Target, an ASCH domain-containing protein from Furfurilactobacillus: MKQTSTTVKKFWQAYCQSIGRQLPQPDAWSFGMTTSMANELADLVVKSKKTATTSAFIEGEAVTQVGDYDIILNGDNQPVAIIQNVVSEIMPYQQVSAEHAYHEGEGDRTLAYWRRVHEAFFREEGAQDHYQFSNQLLMSCEVFELRATQASLADNLEANE

Starting nanobody, numbered sequentially along the chain: QVQLQQSGGGLVQAGGSLRLSCAASGRRSRIKVIGWFRQAPGKEREFVGGIERLGGRTTYADSVRGRFTISRDDAKATVYLQMNSLKPEDTAVYYCATANFMEYLQDVDGINIWGQGTQVTVSS

This is the structural model for those sequences.
């Protein structure tokens, strides 16, 4: 049995009302490993500066498919965005492009910055999750579109209160 | 989609031990913190303890510190709650749950996903 917060449930319902469809509620989660990073990355999503993300590809684990929704939480555990996947590609780490790094929206948005931060992250995650980082490590590279924010759903959220 | 499947539980004599399991499935990158909660009859659901998936840092409620231990098996994506020196007041439905950050485990309303619950009954 899966339960979610009332705030997340209301946020998703407001979106469903805005599109005139009832859809299954997707997972709600945050980018980043600290509350500060979660706030920063969620803000980038809301501002449409972050439209991409990268994770290690783990054989046997579920992979985001085109059309999948996600609810993005900020560092205060509040839902702030609904995104929908439009690209899902698997590629070696060394093939992640400067364009993809730019759309992840972090730091100066350069590939050099992206590689510095993400290599450190994947080395640490790999030690815990039984994989070894290398330039050949397969990445799940996702592109998404922003479908809704707190602001875009404000009328529906107020009406449902 | 992240899902949590619980197992273990049952009836045990006071002073005994039980181990509960919480197996996670779905997107591993979405599972950052796993916590344990319990709800005794007629009471609010309360925090028991939690563990960060990366790094393995643990925290415990004062009422169980020294008696309960949380551990993990990363290969099985499973978290365990080892309960020792059980008392009748430990009788409750035990839930595992996910949260984005450790600090949210102390607030039931900050939980993202709950497991289905498992009954633990400690007889005198």
């Amino acid at each position: 049995m899966k339960q979610t917060s009332t705030t997340v449930k209301k946020f998703w319902q407001a979106y469903c009302q805005s599109i005139g469809r009832q859809l299954p509620q997707p997972d709600a989660w945050s980018f980043g490993m600290t509350t500060s990073m979660a706030n920063e990355l969620a803000d980038l999503v809301v501002k449409s500066k972050k439209t991409a993300t990268t994770s290690a590809f783990i054989e046997g684990e579920a992979v985001t498919q085109v059309g999948d929704y996600d609810i993005i939480l900020n560092g205060d555990n509040q839902p702030v965005a609904i995104i929908q996947n439009v690209v899902s590609e698997i590629m070696p780490y060394q093939q992640v492009s400067a364009e993809h790094a730019y759309h992840e929206g972090e730091g100066d948005r350069t590939l050099a910055y992206w590689r510095r931060v993400h290599e450190a992250f994947f080395r640490e995650e790999g030690a815990q999750d039984h994989y070894q980082f290398s330039n050949q490590l397969l990445m799940s590279c996702e592109v998404f579109e922003l479908r809704a924010t707190q602001a875009s759903l404000a009328d529906n959220l107020e009406a449902n209160e | 989609q992240v899902q949590l499947q619980q197992s273990g539980g049952g009836l045990v004599q006071a002073g005994g031990s039980l181990r509960l399991s919480c197996a996670a499935s779905g997107r591993r990158s979405r599972i950052k913190v796993i916590g344990w909660f319990r709800q005794a009859p007629g009471k609010e659901r309360e925090f028991v303890g939690g563990i960060e998936r990366l790094g393995g840092r643990t925290t415990y409620a004062d009422s169980v510190r020294g008696r309960f231990t949380i551990s993990r098996d990363d290969a099985k994506a499973t978290v365990y709650l080892q309960m020792n020196s059980l008392k009748p007041e430990d009788t409750a439905v035990y839930y595992c749950a996910t949260a984005n950050f450790m600090e949210y485990l102390q607030d039931v309303d900050g939980i993202n996903i709950w497991g289905q619950g498992t009954q633990v009954t400690v007889s005198s």

All structures and outcomes here are computed predictions, not measurements.

## Design 1

Problem: Can I order R27Q+N100Y+I113A without expecting to lose binding?

Solution: No, predicted binding drops. In CDR1, Gln27 keeps the arginine's hydrogen bond to target Thr64 but loses its salt bridge to Glu142 and packing on Ala62. In CDR3, Tyr100 trades a hydrogen bond to target Asn77 for one to the Ala28 backbone, plus nearby packing, while Ala113 removes a marginal contact. The lost charge may matter, but no substitution is isolated. The starting sequence remains the working design.

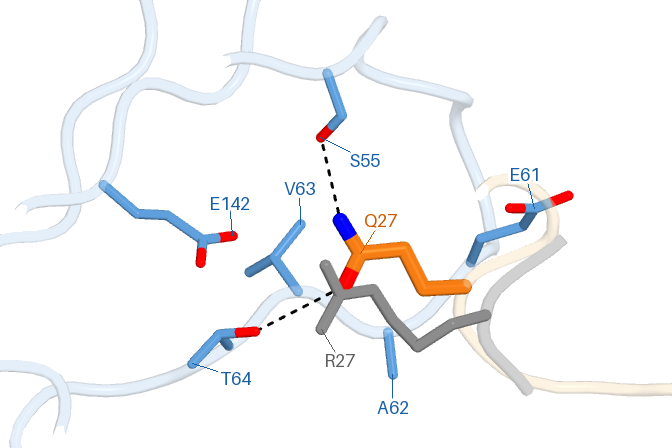
R27Q near target Ala62, Thr64 and Glu142, with the old side chain gray, the new one orange and target residues blue. In every panel, a dashed line is a polar contact in that particular model; the text counts only contacts that most of the models share.

## Design 2

Problem: Which direction does predicted binding move with R28G+Y104N?

Solution: Nowhere; it stays about flat. Gly28 in CDR1 gives up a salt bridge to target Glu61 but keeps its backbone hydrogen bond there. Asn104 in CDR3 loses the tyrosine's hydrogen bonds and packing along the target's Gly75–Asn77 loop. Neither original side chain seems essential, despite its contacts. The working design is unchanged.

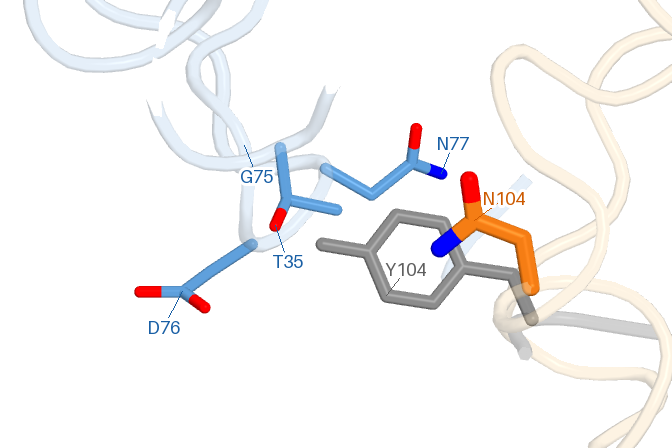
Y104N beside target Gly75, Asp76 and Asn77.

## Design 3

Problem: In predicted binding, is I111V an improvement or a regression over the working design?

Solution: An improvement. This CDR3 residue only grazes the target, at Ser5 before and at Thr4 and Ser5 afterward. Elsewhere, binder Asp109 gains packing on target Gln3 and binder Asp74 on target His130, though binder Arg28 loses its salt bridge. The smaller side chain may let the loop settle differently; its own contacts do not explain the gain. I111V is carried forward.

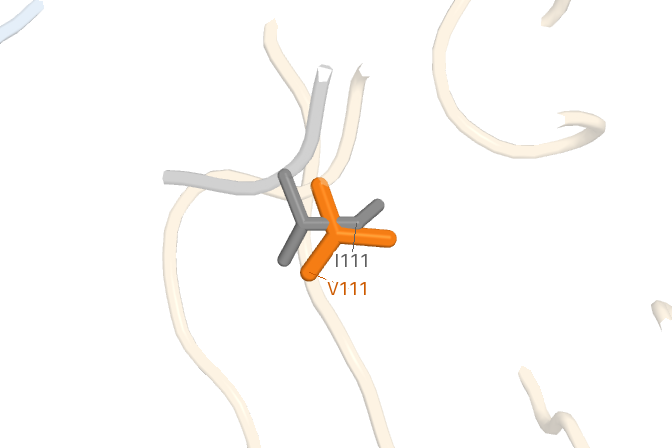
I111V, with no target residue close enough to be drawn.

## Design 4

Problem: Is R28T+N100Q expected to increase affinity for the target?

Solution: Yes, an increase is expected. Thr28 keeps the backbone hydrogen bond to target Glu61. Gln100, one carbon longer than asparagine, leaves target Asn77 to pack on Trp29 and Ser30 and hydrogen-bond to both the backbone and side chain of Ser30. That extra reach is a plausible cause, though the substitutions are not tested separately. Both join the working design.

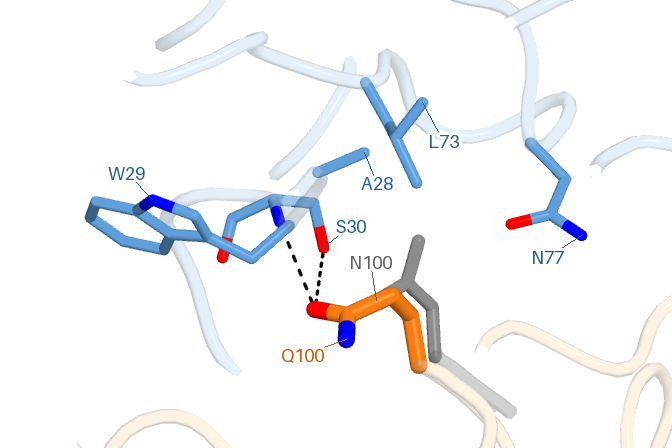
N100Q among target Trp29, Ser30 and Asn77.

## Design 5

Problem: Does L54I leave predicted binding unchanged?

Solution: Yes, essentially unchanged. Leu54 in CDR2 packs on target Met33, Phe121, Glu125 and Gln128, whereas isoleucine packs on Met33, Glu124 and Glu125. This patch apparently accepts either hydrophobic shape. The working design keeps leucine.

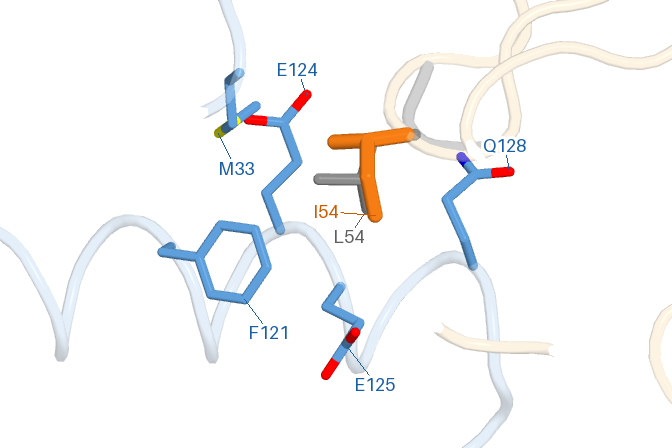
L54I against target Met33, Phe121, Glu124, Glu125 and Gln128.

## Design 6

Problem: Can I order R27G+R53Y without expecting to lose binding?

Solution: No, predicted binding drops sharply. Gly27 loses the packing on target Ala62 and the hydrogen bond to Thr64. In CDR2, uncharged Tyr53 cannot replace the arginine's salt bridges to target Glu125 and Asp129. Removing positive charge from a binder facing such an acidic surface is probably costly, although each arginine's share is unknown. Neither substitution is kept.

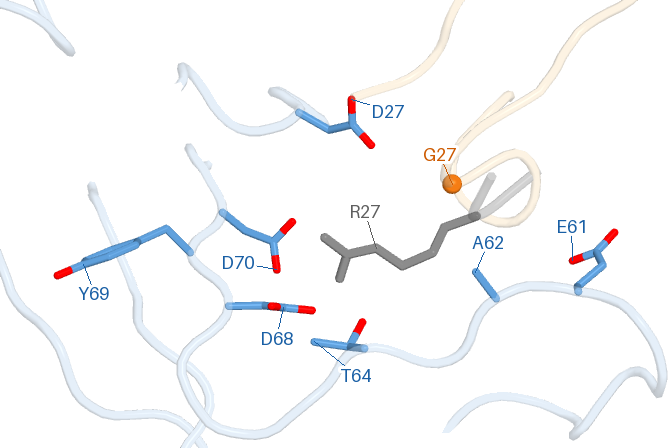
R27G near target Asp27, Ala62, Thr64 and Asp70.

## Design 7

Problem: Which direction does predicted binding move with S29H+R30H+I34M?

Solution: Upward. All three lie in CDR1. His29 loses the serine's hydrogen bonds to target Glu61. His30 still packs on target Trp29 but gives up a hydrogen bond to Thr64 and a salt bridge to Asp70. Position 34 has no lasting target contact before or after. Meanwhile, binder Arg27 gains a salt bridge to target Asp27 and packing on Val63, so a rearranged loop may outweigh the direct losses. All three are carried forward, with no way to divide the credit.

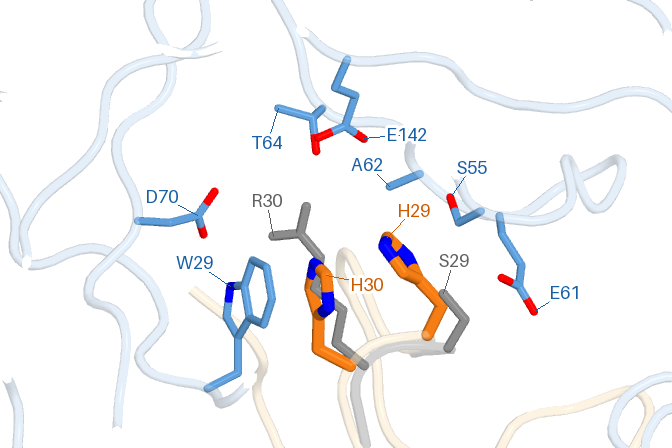
R30H and S29H near target Trp29, Glu61, Thr64 and Asp70.

## Design 8

Problem: In predicted binding, is T28A+D107E+D109S an improvement or a regression?

Solution: Neither; it performs on par with the working design. Ala28 restores a backbone hydrogen bond to target Glu61. In CDR3, Glu107 loses a faint contact with target Met1, and Ser109 preserves the aspartate's packing on Gln3 and hydrogen bonds to Thr4. Those bonds use the binder's backbone, which may explain the tolerance. None of these is kept.

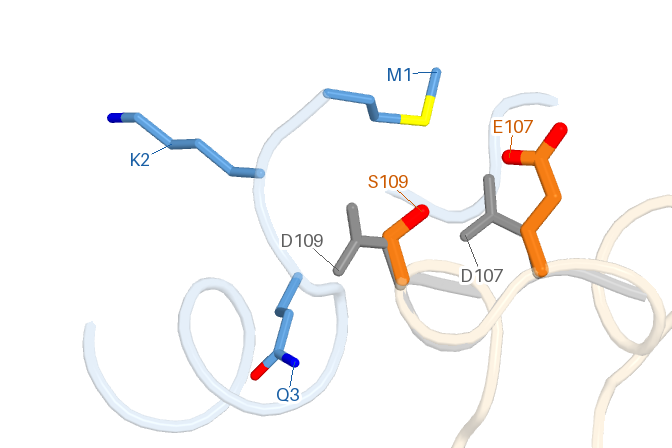
D109S and D107E beside target Met1, Lys2 and Gln3.

## Design 9

Problem: Is R53Y+Q100Y+F101T expected to increase affinity?

Solution: No; a large decrease is expected. Tyr53 loses the salt bridges to target Glu125 and Asp129. Tyr100 abandons target Trp29 and Ser30 for Ala28 and Leu73. In CDR3, Phe101 lies against target Met33, Thr34, Thr35 and Ala38, but its threonine replacement packs on Asn77 instead. The binder shifts on the target, plausibly because several anchors go at once. The working design stands.

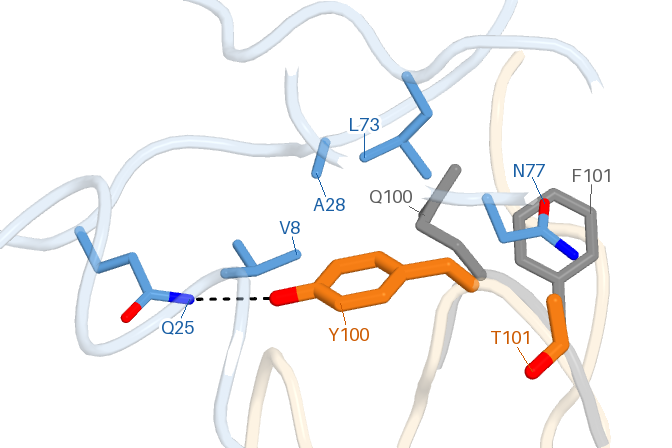
Q100Y and F101T near target Ala28, Leu73 and Asn77, with the old binder laid onto the new pose.

## Design 10

Problem: Does L54I+F101N leave predicted binding unchanged?

Solution: No, it goes down. Ile54 matches the leucine's packing on target Met33, Glu124 and Glu125, while small, polar Asn101 retains only a light touch on target Thr35. Since L54I alone is neutral in Design 5, losing the aromatic ring is the likelier cause. The pair is dropped.

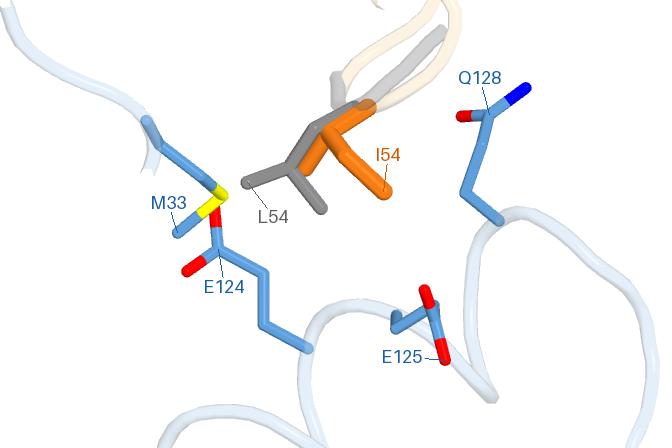
L54I against target Met33, Glu124 and Glu125.

## Design 11

Problem: Can I order F101T+N112V without expecting to lose binding?

Solution: No, predicted binding falls steeply. Thr101 makes no stable target contact, vacating the Met33–Ala38 patch. Val112 in CDR3 lacks the amide that hydrogen-bonds to the backbone of target Ala28. The result again suggests that the ring of binder Phe101 matters, though valine may add to the cost. Neither substitution is kept.

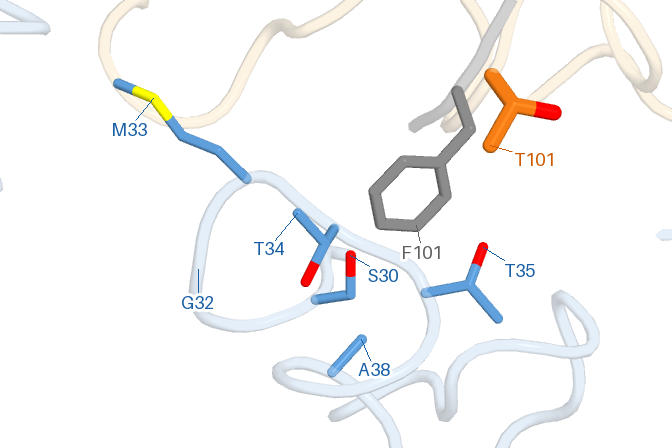
F101T facing target Met33, Thr34, Thr35 and Ala38.

## Design 12

Problem: Which direction does predicted binding move with G110R+V111L?

Solution: Downward. Arg110 in CDR3 keeps the glycine's backbone hydrogen bond to target Asn77, and Leu111, like valine, only skims the target. However, binder Lys32 and Gln100 both lose hydrogen bonds to target Ser30. Added bulk may displace the loop, consistent with valine outperforming isoleucine at 111, but either substitution could be responsible. The working design is unchanged.

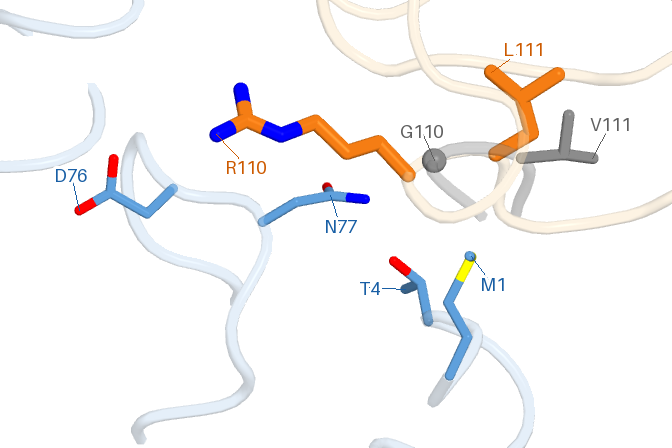
G110R and V111L near target Thr4, Asp76 and Asn77.

## Design 13

Problem: In predicted binding, is G26L an improvement or a regression?

Solution: A regression. Gly26 in CDR1 brushes target Ala62, and leucine loses even that. Next door, binder Arg27 loses its salt bridge to target Asp27 and its packing on Ala62 and Val63. Glycine's flexibility probably helps position the arginine. Gly26 stays.

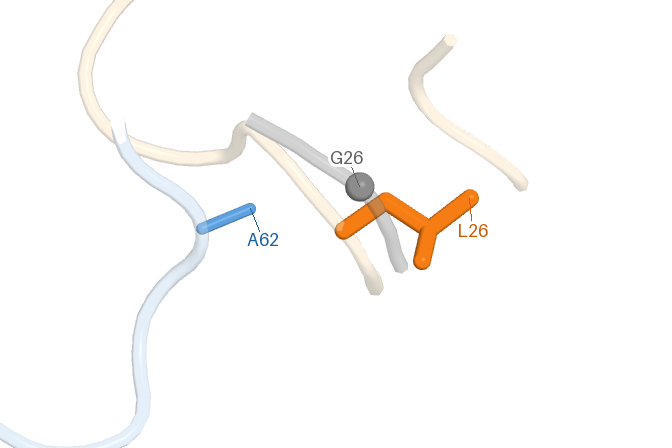
G26L near target Ala62.

## Design 14

Problem: Is N112F expected to increase affinity?

Solution: No; a decrease is expected. Phe112 exchanges the hydrogen bond to target Ala28 for packing on Val8 and Leu73, and binder Asp74 loses its hydrogen bond to target His130. Despite the new hydrophobic contacts, a large nonpolar ring seems to suit this spot poorly. Asn112 stays.

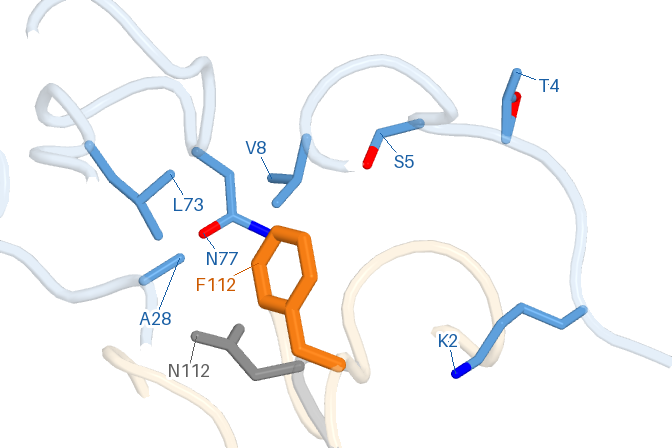
N112F among target Val8, Ala28 and Leu73.

## Design 15

Problem: Does N112D leave predicted binding unchanged?

Solution: Yes, about unchanged. Asp112 also loses the hydrogen bond to target Ala28, sitting loosely near Thr4, Ser5, Leu73 and Asn77. That bond therefore seems dispensable, and the phenylalanine's cost more likely reflects size or hydrophobicity. The working design keeps asparagine.

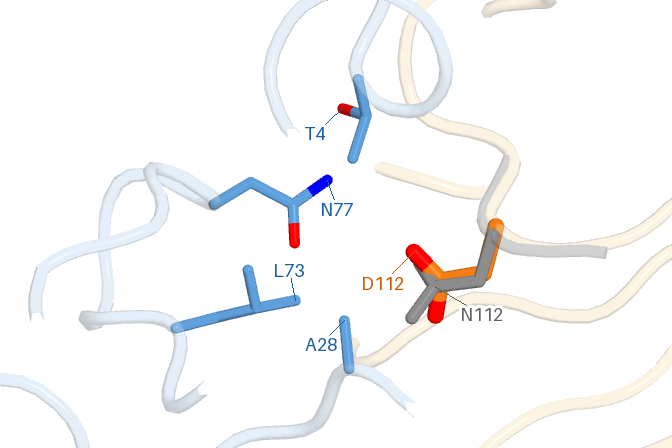
N112D near target Thr4, Ala28, Leu73 and Asn77.

## What the predictions favor

Design 7 is the best overall, carrying R28T+S29H+R30H+I34M+N100Q+I111V, and is predicted to bind far better than the starting nanobody.

Final sequence: QVQLQQSGGGLVQAGGSLRLSCAASGRTHHIKVMGWFRQAPGKEREFVGGIERLGGRTTYADSVRGRFTISRDDAKATVYLQMNSLKPEDTAVYYCATAQFMEYLQDVDGVNIWGQGTQVTVSS

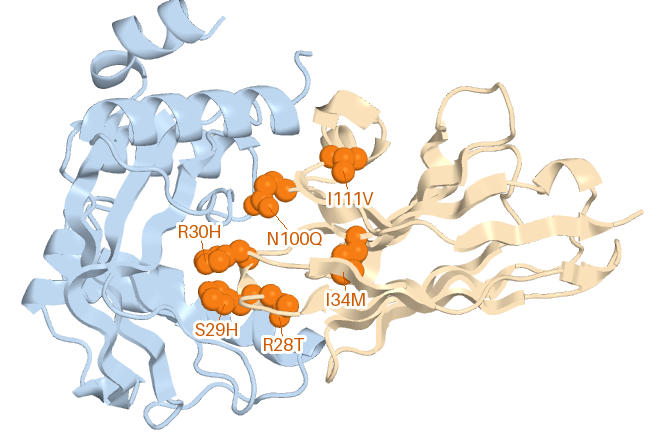
The final complex, with the target pale blue, the binder pale orange and side chains that differ from the start shown as orange spheres.

The predictions favor a binder with an aromatic ring at 101 against target Met33–Ala38, and a long polar glutamine at 100 reaching target Trp29 and Ser30. They favor arginines facing the acidic patches: binder Arg27 toward target Asp27 and Asp70, and binder Arg53 toward target Glu125 and Asp129. These preferences all rest on combined substitutions. Single substitutions support glycine at binder position 26, valine at 111, a small polar residue at 112, and either leucine or isoleucine at 54.

Binder positions 28, 104, 107 and 109 appear more forgiving. The predictions argue against removing Arg27 or Arg53, placing tyrosine at 100, making 101 small and polar, or adding bulk at 26 or across 110–112.